# Editing a minibinder against a Bradyrhizobium AbiEii/AbiGii toxin family protein

The target is a nucleotidyl transferase AbiEii/AbiGii toxin family protein from Bradyrhizobium.

Target sequence: MRFKSEQHFRMADRLSCQSINELNPKKRERLEAMARVFRRLAVNAYMATDADMKRREWSKFNVDTTLIGLIDPPSPWDSLEEWQAYAAELDEMPPSKLVRPLLERAEETIVRKKLGLL

Starting binder sequence: DEEEEEEYLLRIPVSEETLKRVEEKLPGLKIEAEKVGDDLYYLRVISDDDDSKERQKRAEEVANIVYEELQ

Predicted complex (target, then binder):
Amino acid sequence: MRFKSEQHFRMADRLSCQSINELNPKKRERLEAMARVFRRLAVNAYMATDADMKRREWSKFNVDTTLIGLIDPPSPWDSLEEWQAYAAELDEMPPSKLVRPLLERAEETIVRKKLGLL
Amino acid sequence: DEEEEEEYLLRIPVSEETLKRVEEKLPGLKIEAEKVGDDLYYLRVISDDDDSKERQKRAEEVANIVYEELQ
Repeated sequence: MRFKSEQHFRMADRLSCQSINELNPKKRERLEAMARVFRRLAVNAYMATDADMKRREWSKFNVDTTLIGLIDPPSPWDSLEEWQAYAAELDEMPPSKLVRPLLERAEETIVRKKLGLL
Repeated sequence: DEEEEEEYLLRIPVSEETLKRVEEKLPGLKIEAEKVGDDLYYLRVISDDDDSKERQKRAEEVANIVYEELQ
């Protein structure tokens, strides 16, 4: 449901703001982790309504961790189509702990744009 | 290459107090907790539910409890 996805992104934004102001490094880490959780919940809530986007699976980690720095992400103001192309490039790369966060951020940005939040 | 991701819904850092709160509010929840420091645990929520809608609902329940404990 679109409303639920937007609500989860709002919670994630609130937690991110809290983490920026948090001086305790352990609590900051916990706040940042929960912000990531709510971002994933938001994407999953949207994907449940869009059969083409759901159920990405990463069966291996860290097959090749080099070369990620060679692909610059689009800006937040770039079009939905540019972000989709970036995500497609990442999706063609071997899964790794360097590629996975980039792809997750691209997915989050794509869903935000589809919802009109960016 | 292990299949560790397939057996958990969430893996999040929590305090001991938050871990106990989750256990209190969701006593039937399948969880594992690994102590990784002073007052710091990685809470793994395990779900074998085939229904993705139920998995999302369970994850939301845990996330809301943990969020409230951080306030």

Binding was never measured, and every structure and outcome here is a model's prediction.

1. How does Ser15Ala + Tyr42Arg + Gln56Met + Leu70Glu compare with the starting binder, the first reference? It is predicted to bind far worse. In the binder's third helix, Leu70 rests against the target's Lys27, Arg30, Leu31 and Met34, whereas Glu70 makes only a salt bridge to Arg30. Met56 trades a hydrogen bond to the backbone of target Leu41 for side-chain packing, and the binder moves. Losing the leucine's nonpolar surface is a plausible cause, though no edit is isolated.

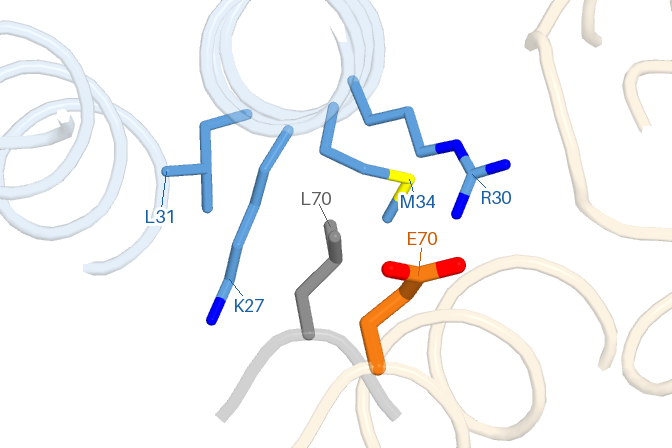
Leu70Glu beside target Lys27, Arg30, Leu31 and Met34, with the old side chain gray, the new one orange and the target's residues blue. Each close-up shows one of several predicted models, with close polar atoms joined by dashes; only those that persist from model to model count as bonds in the text.

2. What does Ser15Trp + Tyr42Lys + Gln56Ile + Ala63Leu do? The binder is much less likely to bind, by the model, which cannot place it reliably. Its small Ala63, in the third helix, normally lies against target Phe38, and leucine may not fit there. Isoleucine also lacks the amide of Gln56, but there are no dependable new contacts to test either explanation.

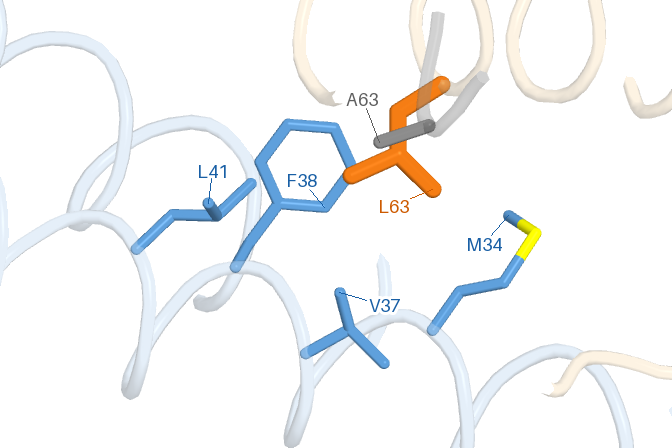
Ala63Leu with target Met34, Val37, Phe38 and Leu41.

3. How does Glu5Gln + Ile12Leu + Glu60Gly + Tyr67Thr fare? It is far inferior by the score. The binder's Glu60 forms a salt bridge with target Lys4 and a hydrogen bond with His8, both beyond glycine's reach. Further along the third helix, Tyr67 covers target Met11, Leu15 and Phe38 and hydrogen-bonds to Arg14, while threonine only grazes the surface. Gln5 also gives up a salt bridge to target Arg100, so several losses may add up.

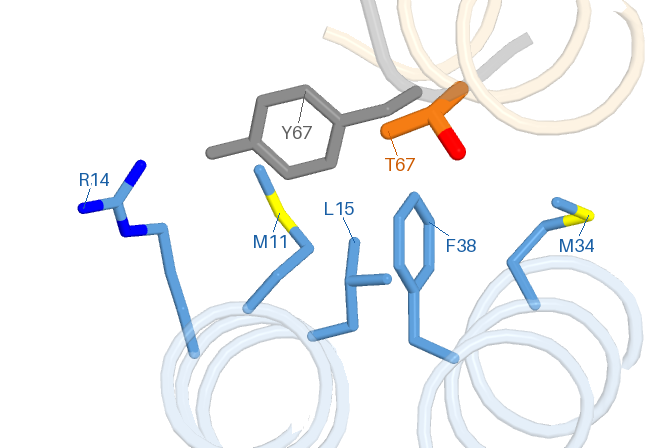
Tyr67Thr with target Met11, Arg14, Leu15, Met34 and Phe38.

4. What happens with Asp38Trp alone? The edit is expected to reduce affinity. Asp38, in a binder loop, makes a backbone hydrogen bond to target Lys26, and Trp38 finds no lasting contact. A side-chain swap leaves the backbone atoms available, so the bulky ring may be changing how the loop sits.

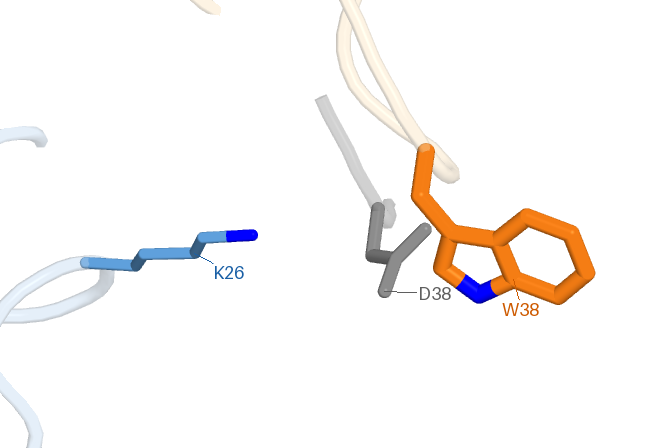
Asp38Trp and target Lys26.

5. What is the effect of Ala63Phe? It is expected to hurt greatly, and the model finds no trustworthy arrangement for the complex. This single edit puts an aromatic ring where a methyl group meets target Phe38. Together with the Ala63Leu variant, it suggests that the helix lies too close to the target here for a large side chain.

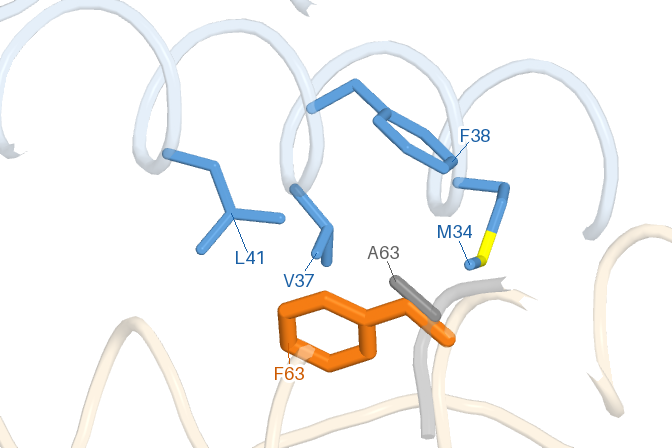
Ala63Phe with target Met34, Val37, Phe38 and Leu41.

6. Does Thr18Glu make a difference? Predicted binding is about the same, and the reference stays. In the binder's second helix, a hydrogen bond to target Arg30 becomes a salt bridge. The binder also repositions, losing the contact of its Leu10 with target Val37 and the hydrogen bond of its Tyr67 to target Arg14. Gains and losses may roughly cancel.

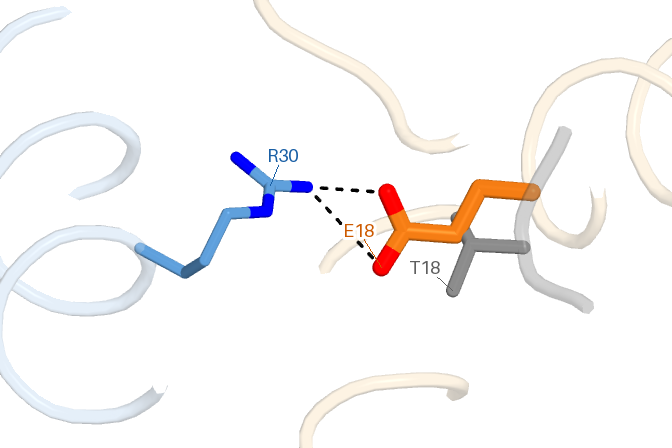
Thr18Glu and target Arg30.

7. What comes of Leu40Glu? The binder is predicted to bind better, and this becomes the reference. Leu40, in the third strand, leans on target Arg30, while Glu40 sits near the like-charged Glu29, which does not explain a gain. The benefit may lie nearby: the binder's Pro13 now meets target Glu29 and its Asp39 makes a backbone hydrogen bond to Arg30, although its Thr18 lets go of that arginine.

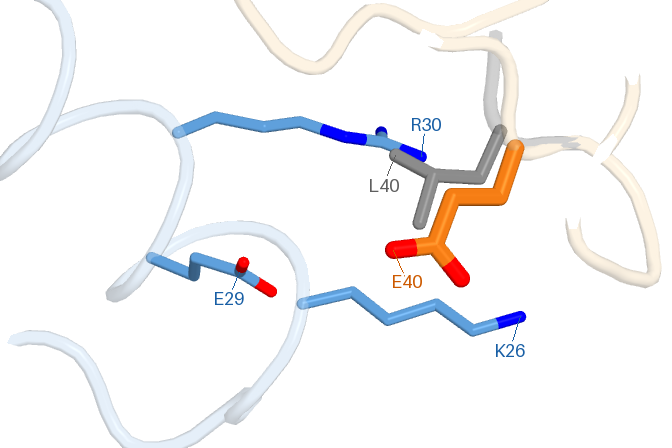
Leu40Glu with target Lys26, Glu29 and Arg30.

8. How does Val14Asn + Asp38Tyr + Ser52Trp + Glu60Trp compare with this reference? It is much less likely to bind, by the model, and its placement is uncertain. Tryptophan cannot reproduce the salt bridge from binder Glu60 to target Lys4, and loop position 38 again receives an aromatic ring. Either could matter, as could the other edits.

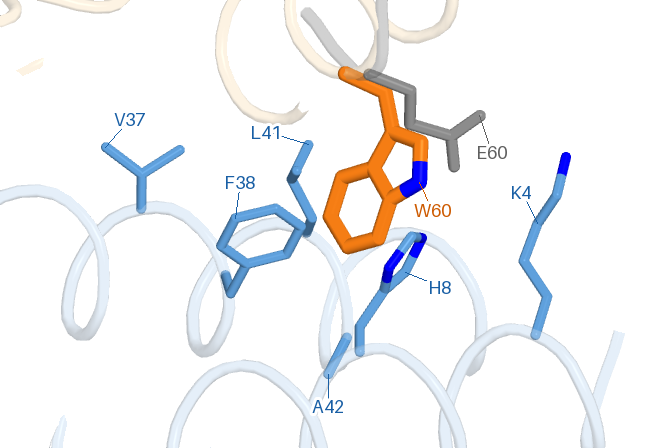
Glu60Trp, overlaid on the reference pose, with target Lys4, His8, Val37, Phe38, Leu41 and Ala42.

9. What does Leu70Asp do on its own? It is expected to reduce affinity sharply. The binder's Leu70 nestles against target Arg30, Leu31 and Met34, with a backbone hydrogen bond to Lys27, and aspartate keeps none of this. Binder Asp38 and Gln71 also lose their hydrogen bonds to target Lys26 and Gln18. Despite its basic residues, this patch seems to need a nonpolar partner.

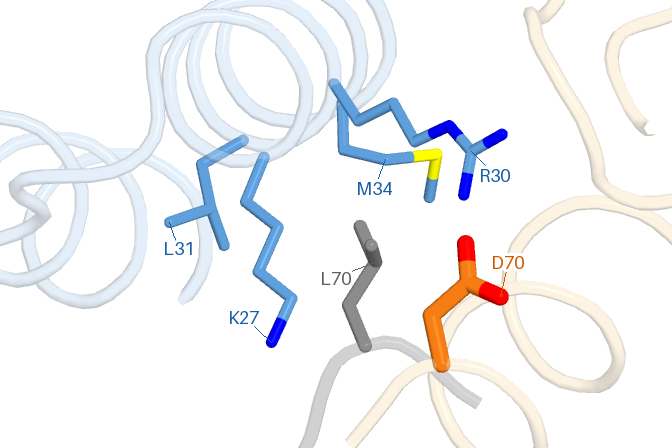
Leu70Asp with target Lys27, Arg30, Leu31 and Met34.

10. Does Glu6Asn change the picture? The design is about level by the score and is not kept. Neither side chain at this position in the binder's first helix holds on to the target, which fits the result. Binder Pro13 loses its contact with target Glu29 at no evident cost.

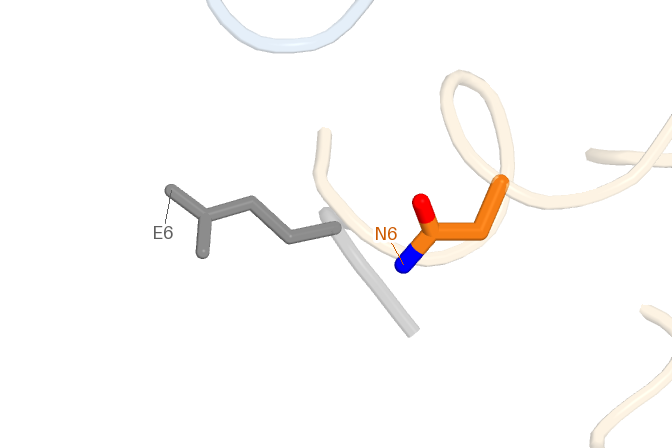
Glu6Asn, with the old binder overlaid on the new pose and no target residue close enough to draw.

11. And Lys30Glu? Predicted affinity is essentially unchanged, so the reference stands. This binder loop position has no persistent contact with the target before or after, which probably explains why reversing its charge matters so little.

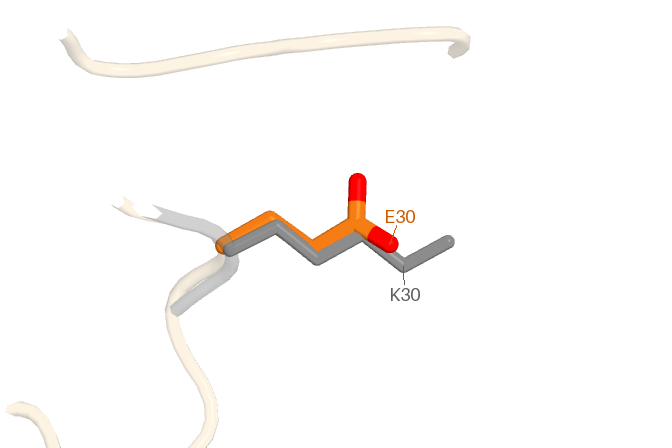
Lys30Glu, with no target residue close enough to draw.

12. What follows from Ser15Trp + Gln56Met + Ala59Ser + Gln71Ser? The combination is predicted to bind much worse. Trp15 gains packing against target Arg30, but Met56, now against target Asn44, drops the hydrogen bond to the Leu41 backbone. Ser59 loses alanine's light touch on Leu41, and the shorter Ser71 no longer reaches target Gln18. The binder moves and its Asp38 and Asp39 lose their backbone hydrogen bonds, so the cause cannot be narrowed to one edit.

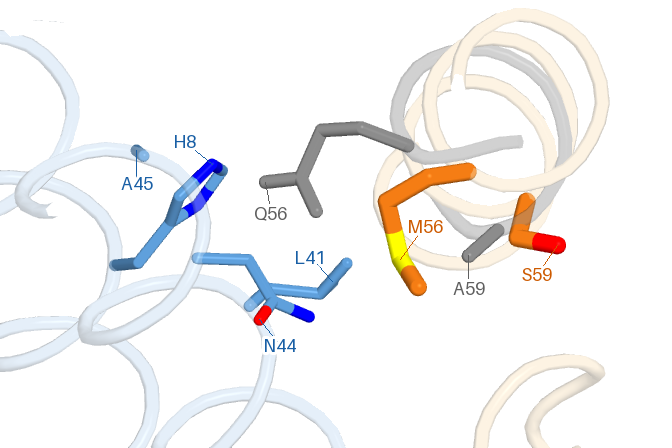
Gln56Met and Ala59Ser with target His8, Leu41, Asn44 and Ala45.

13. Where does Leu10Ile + Ser15Asp + Asp39Leu + Leu70Arg leave the design? It ends up far inferior by the score. Ile10 preserves the contact with target Val37, but Leu39 loses the backbone hydrogen bond to Arg30, and Arg70 keeps only Leu31 among the leucine's partners. A new salt bridge from binder Glu40 to target Lys26 does not rescue it. Although the edits come together, the result fits the view that charge of either sign is a poor substitute for Leu70.

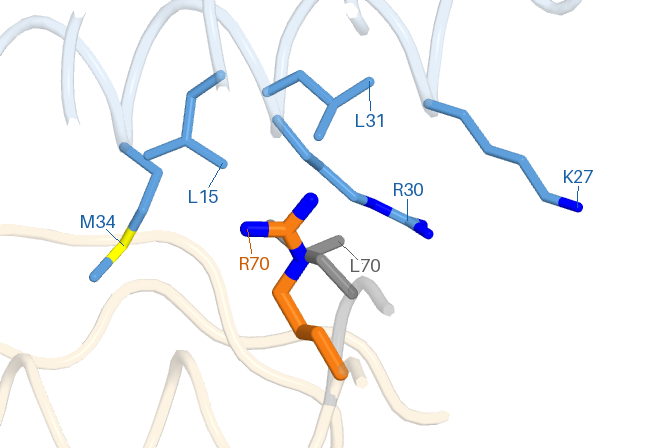
Leu70Arg with target Leu15, Lys27, Arg30, Leu31 and Met34.

14. What about Asp1Ser + Glu6Asn + Val66Ile + Glu69Val? Together they are expected to enhance affinity, and all are carried into the new reference. Ile66 lies against target Met34 as valine did, and its extra carbon may improve the fit. Ser1 brushes target Arg100, Asn6 and Val69 make no sustained contact, and binder Ile12 and Pro13 slip away from target Met34 and Arg30. Glu6Asn alone was neutral, and the contacts do not show which edit is responsible.

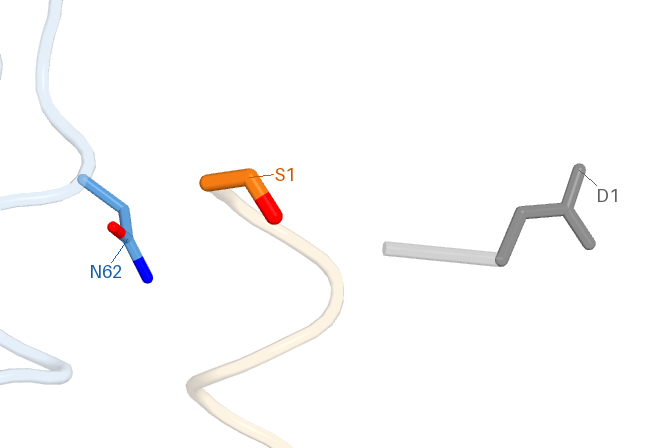
Asp1Ser and target Asn62, with the old binder overlaid on the new pose.

15. How does Glu2Asp + Pro13Val + Ser15Asn + Tyr67Phe turn out? It is less likely to bind, by the model. Phe67 keeps the ring's contacts with target Met11, Arg14, Leu15 and Phe38, but lacks the hydroxyl for the hydrogen bond to Arg14. In the first strand, Pro13 rests on target Glu29 and Ala33, whereas Val13 only skims Arg30. The backbone hydrogen bonds of binder Asp38 and Asp39 also go, and any of these losses could contribute.

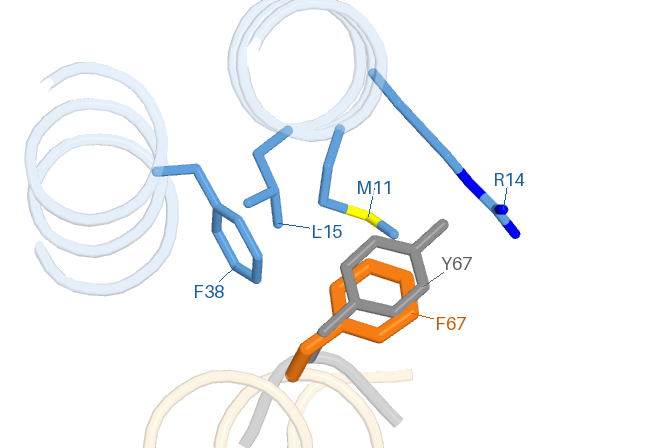
Tyr67Phe with target Met11, Arg14, Leu15 and Phe38.

16. What is the result of Glu2Ser + Glu4Asp + Pro13Ile + Glu61Gln? The set is expected to hurt. The binder's Glu4 forms a salt bridge with target Arg100 that the shorter aspartate does not make. Ile13, like valine before it, leaves target Glu29 and Ala33, while binder Ile12 picks up Ala33 and Met34. Proline may suit this spot best, but it is never replaced alone.

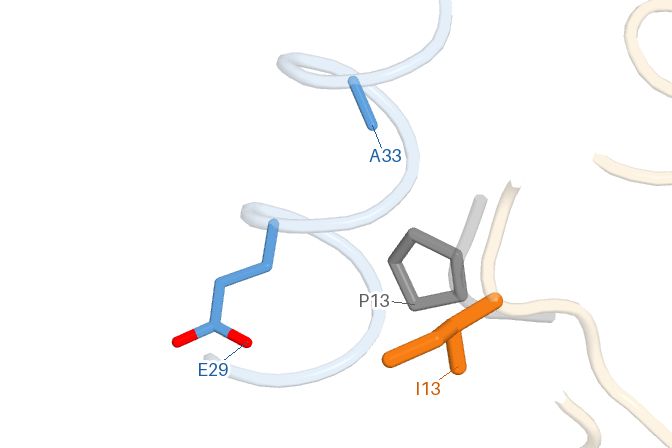
Pro13Ile with target Glu29 and Ala33.

17. What does Ala59Ser do by itself? The binder is predicted to bind far worse. Both side chains only graze target Leu41, so the local contacts do not explain the size of the effect. Further along the helix, binder Leu70 loses its backbone hydrogen bond to target Lys27 and its contact with Leu31. Serine is more polar and less helix-favoring than alanine, and may unsettle how this helix is seated.

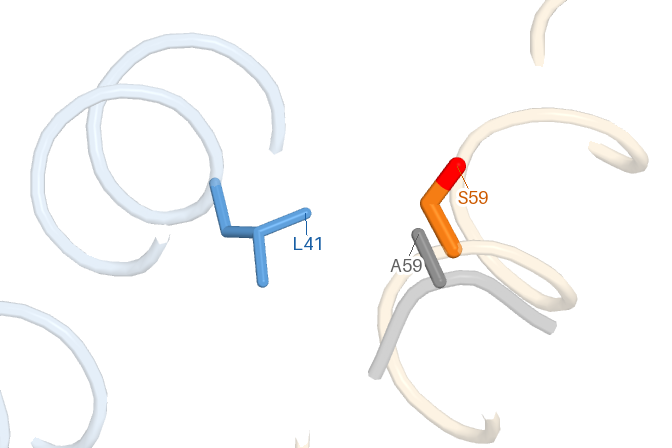
Ala59Ser and target Leu41.

18. How does Glu5Asp + Glu40Tyr + Glu60Lys + Gln71Tyr fare? It is much less likely to bind, by the model, which yields no reliable complex. Lys60 would bring a positive charge toward target Lys4, where glutamate makes a salt bridge. The set also removes the previously favored Glu40 and the Gln71 amide that hydrogen-bonds to target Gln18, so the separate effects are unknown.

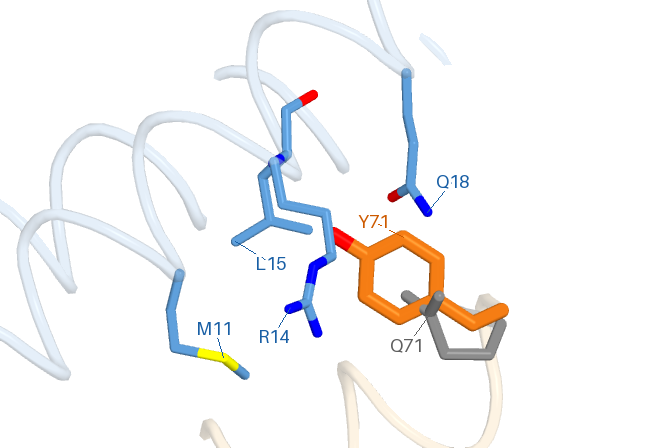
Gln71Tyr, overlaid on the reference pose, with target Met11, Arg14, Leu15 and Gln18.

The best design is the reference from trial 14, carrying Asp1Ser + Glu6Asn + Leu40Glu + Val66Ile + Glu69Val. It is predicted to bind far better than the start, and the model is confident of its interface.

Final binder sequence: SEEEENEYLLRIPVSEETLKRVEEKLPGLKIEAEKVGDDEYYLRVISDDDDSKERQKRAEEVANIIYEVLQ

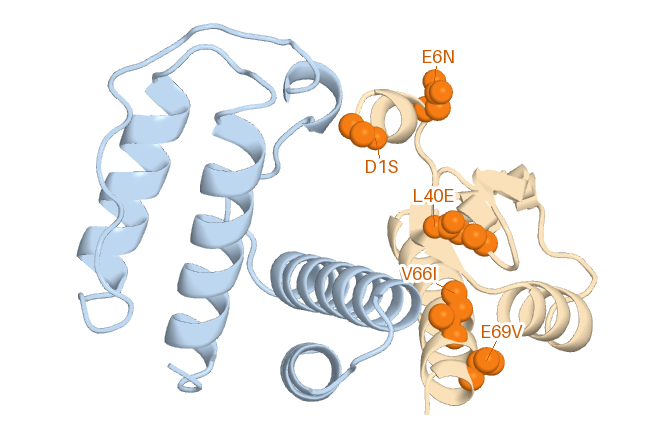
The final complex, with the target pale blue, the binder pale orange and the side chains that differ from the start as orange spheres.

So what does this target want from a binder? The predictions favor an interface carried by the binder's third helix. Single edits support alanine at 59 and 63, facing target Leu41 and Phe38, and leucine at 70, against Arg30, Leu31 and Met34. Combined edits, a weaker kind of evidence, point to a branched nonpolar residue at 66 for Met34 and tyrosine at 67 for Met11, Arg14, Leu15 and Phe38. They also support glutamate at 60 for Lys4 and His8, and glutamines at 56 and 71 for hydrogen bonds to the Leu41 backbone and Gln18.

Beyond that helix, the predictions favor glutamate over leucine at binder position 40 and a loop whose Asp38 and Asp39 make backbone hydrogen bonds to target Lys26 and Arg30. More tentatively, they favor binder Pro13 against target Glu29 and Ala33, and binder Glu4 paired with target Arg100. The binder changes to avoid, by the model, are bulk at 63, serine at 59, charge at 70, an aromatic ring at 38 and loss of the acid at 60.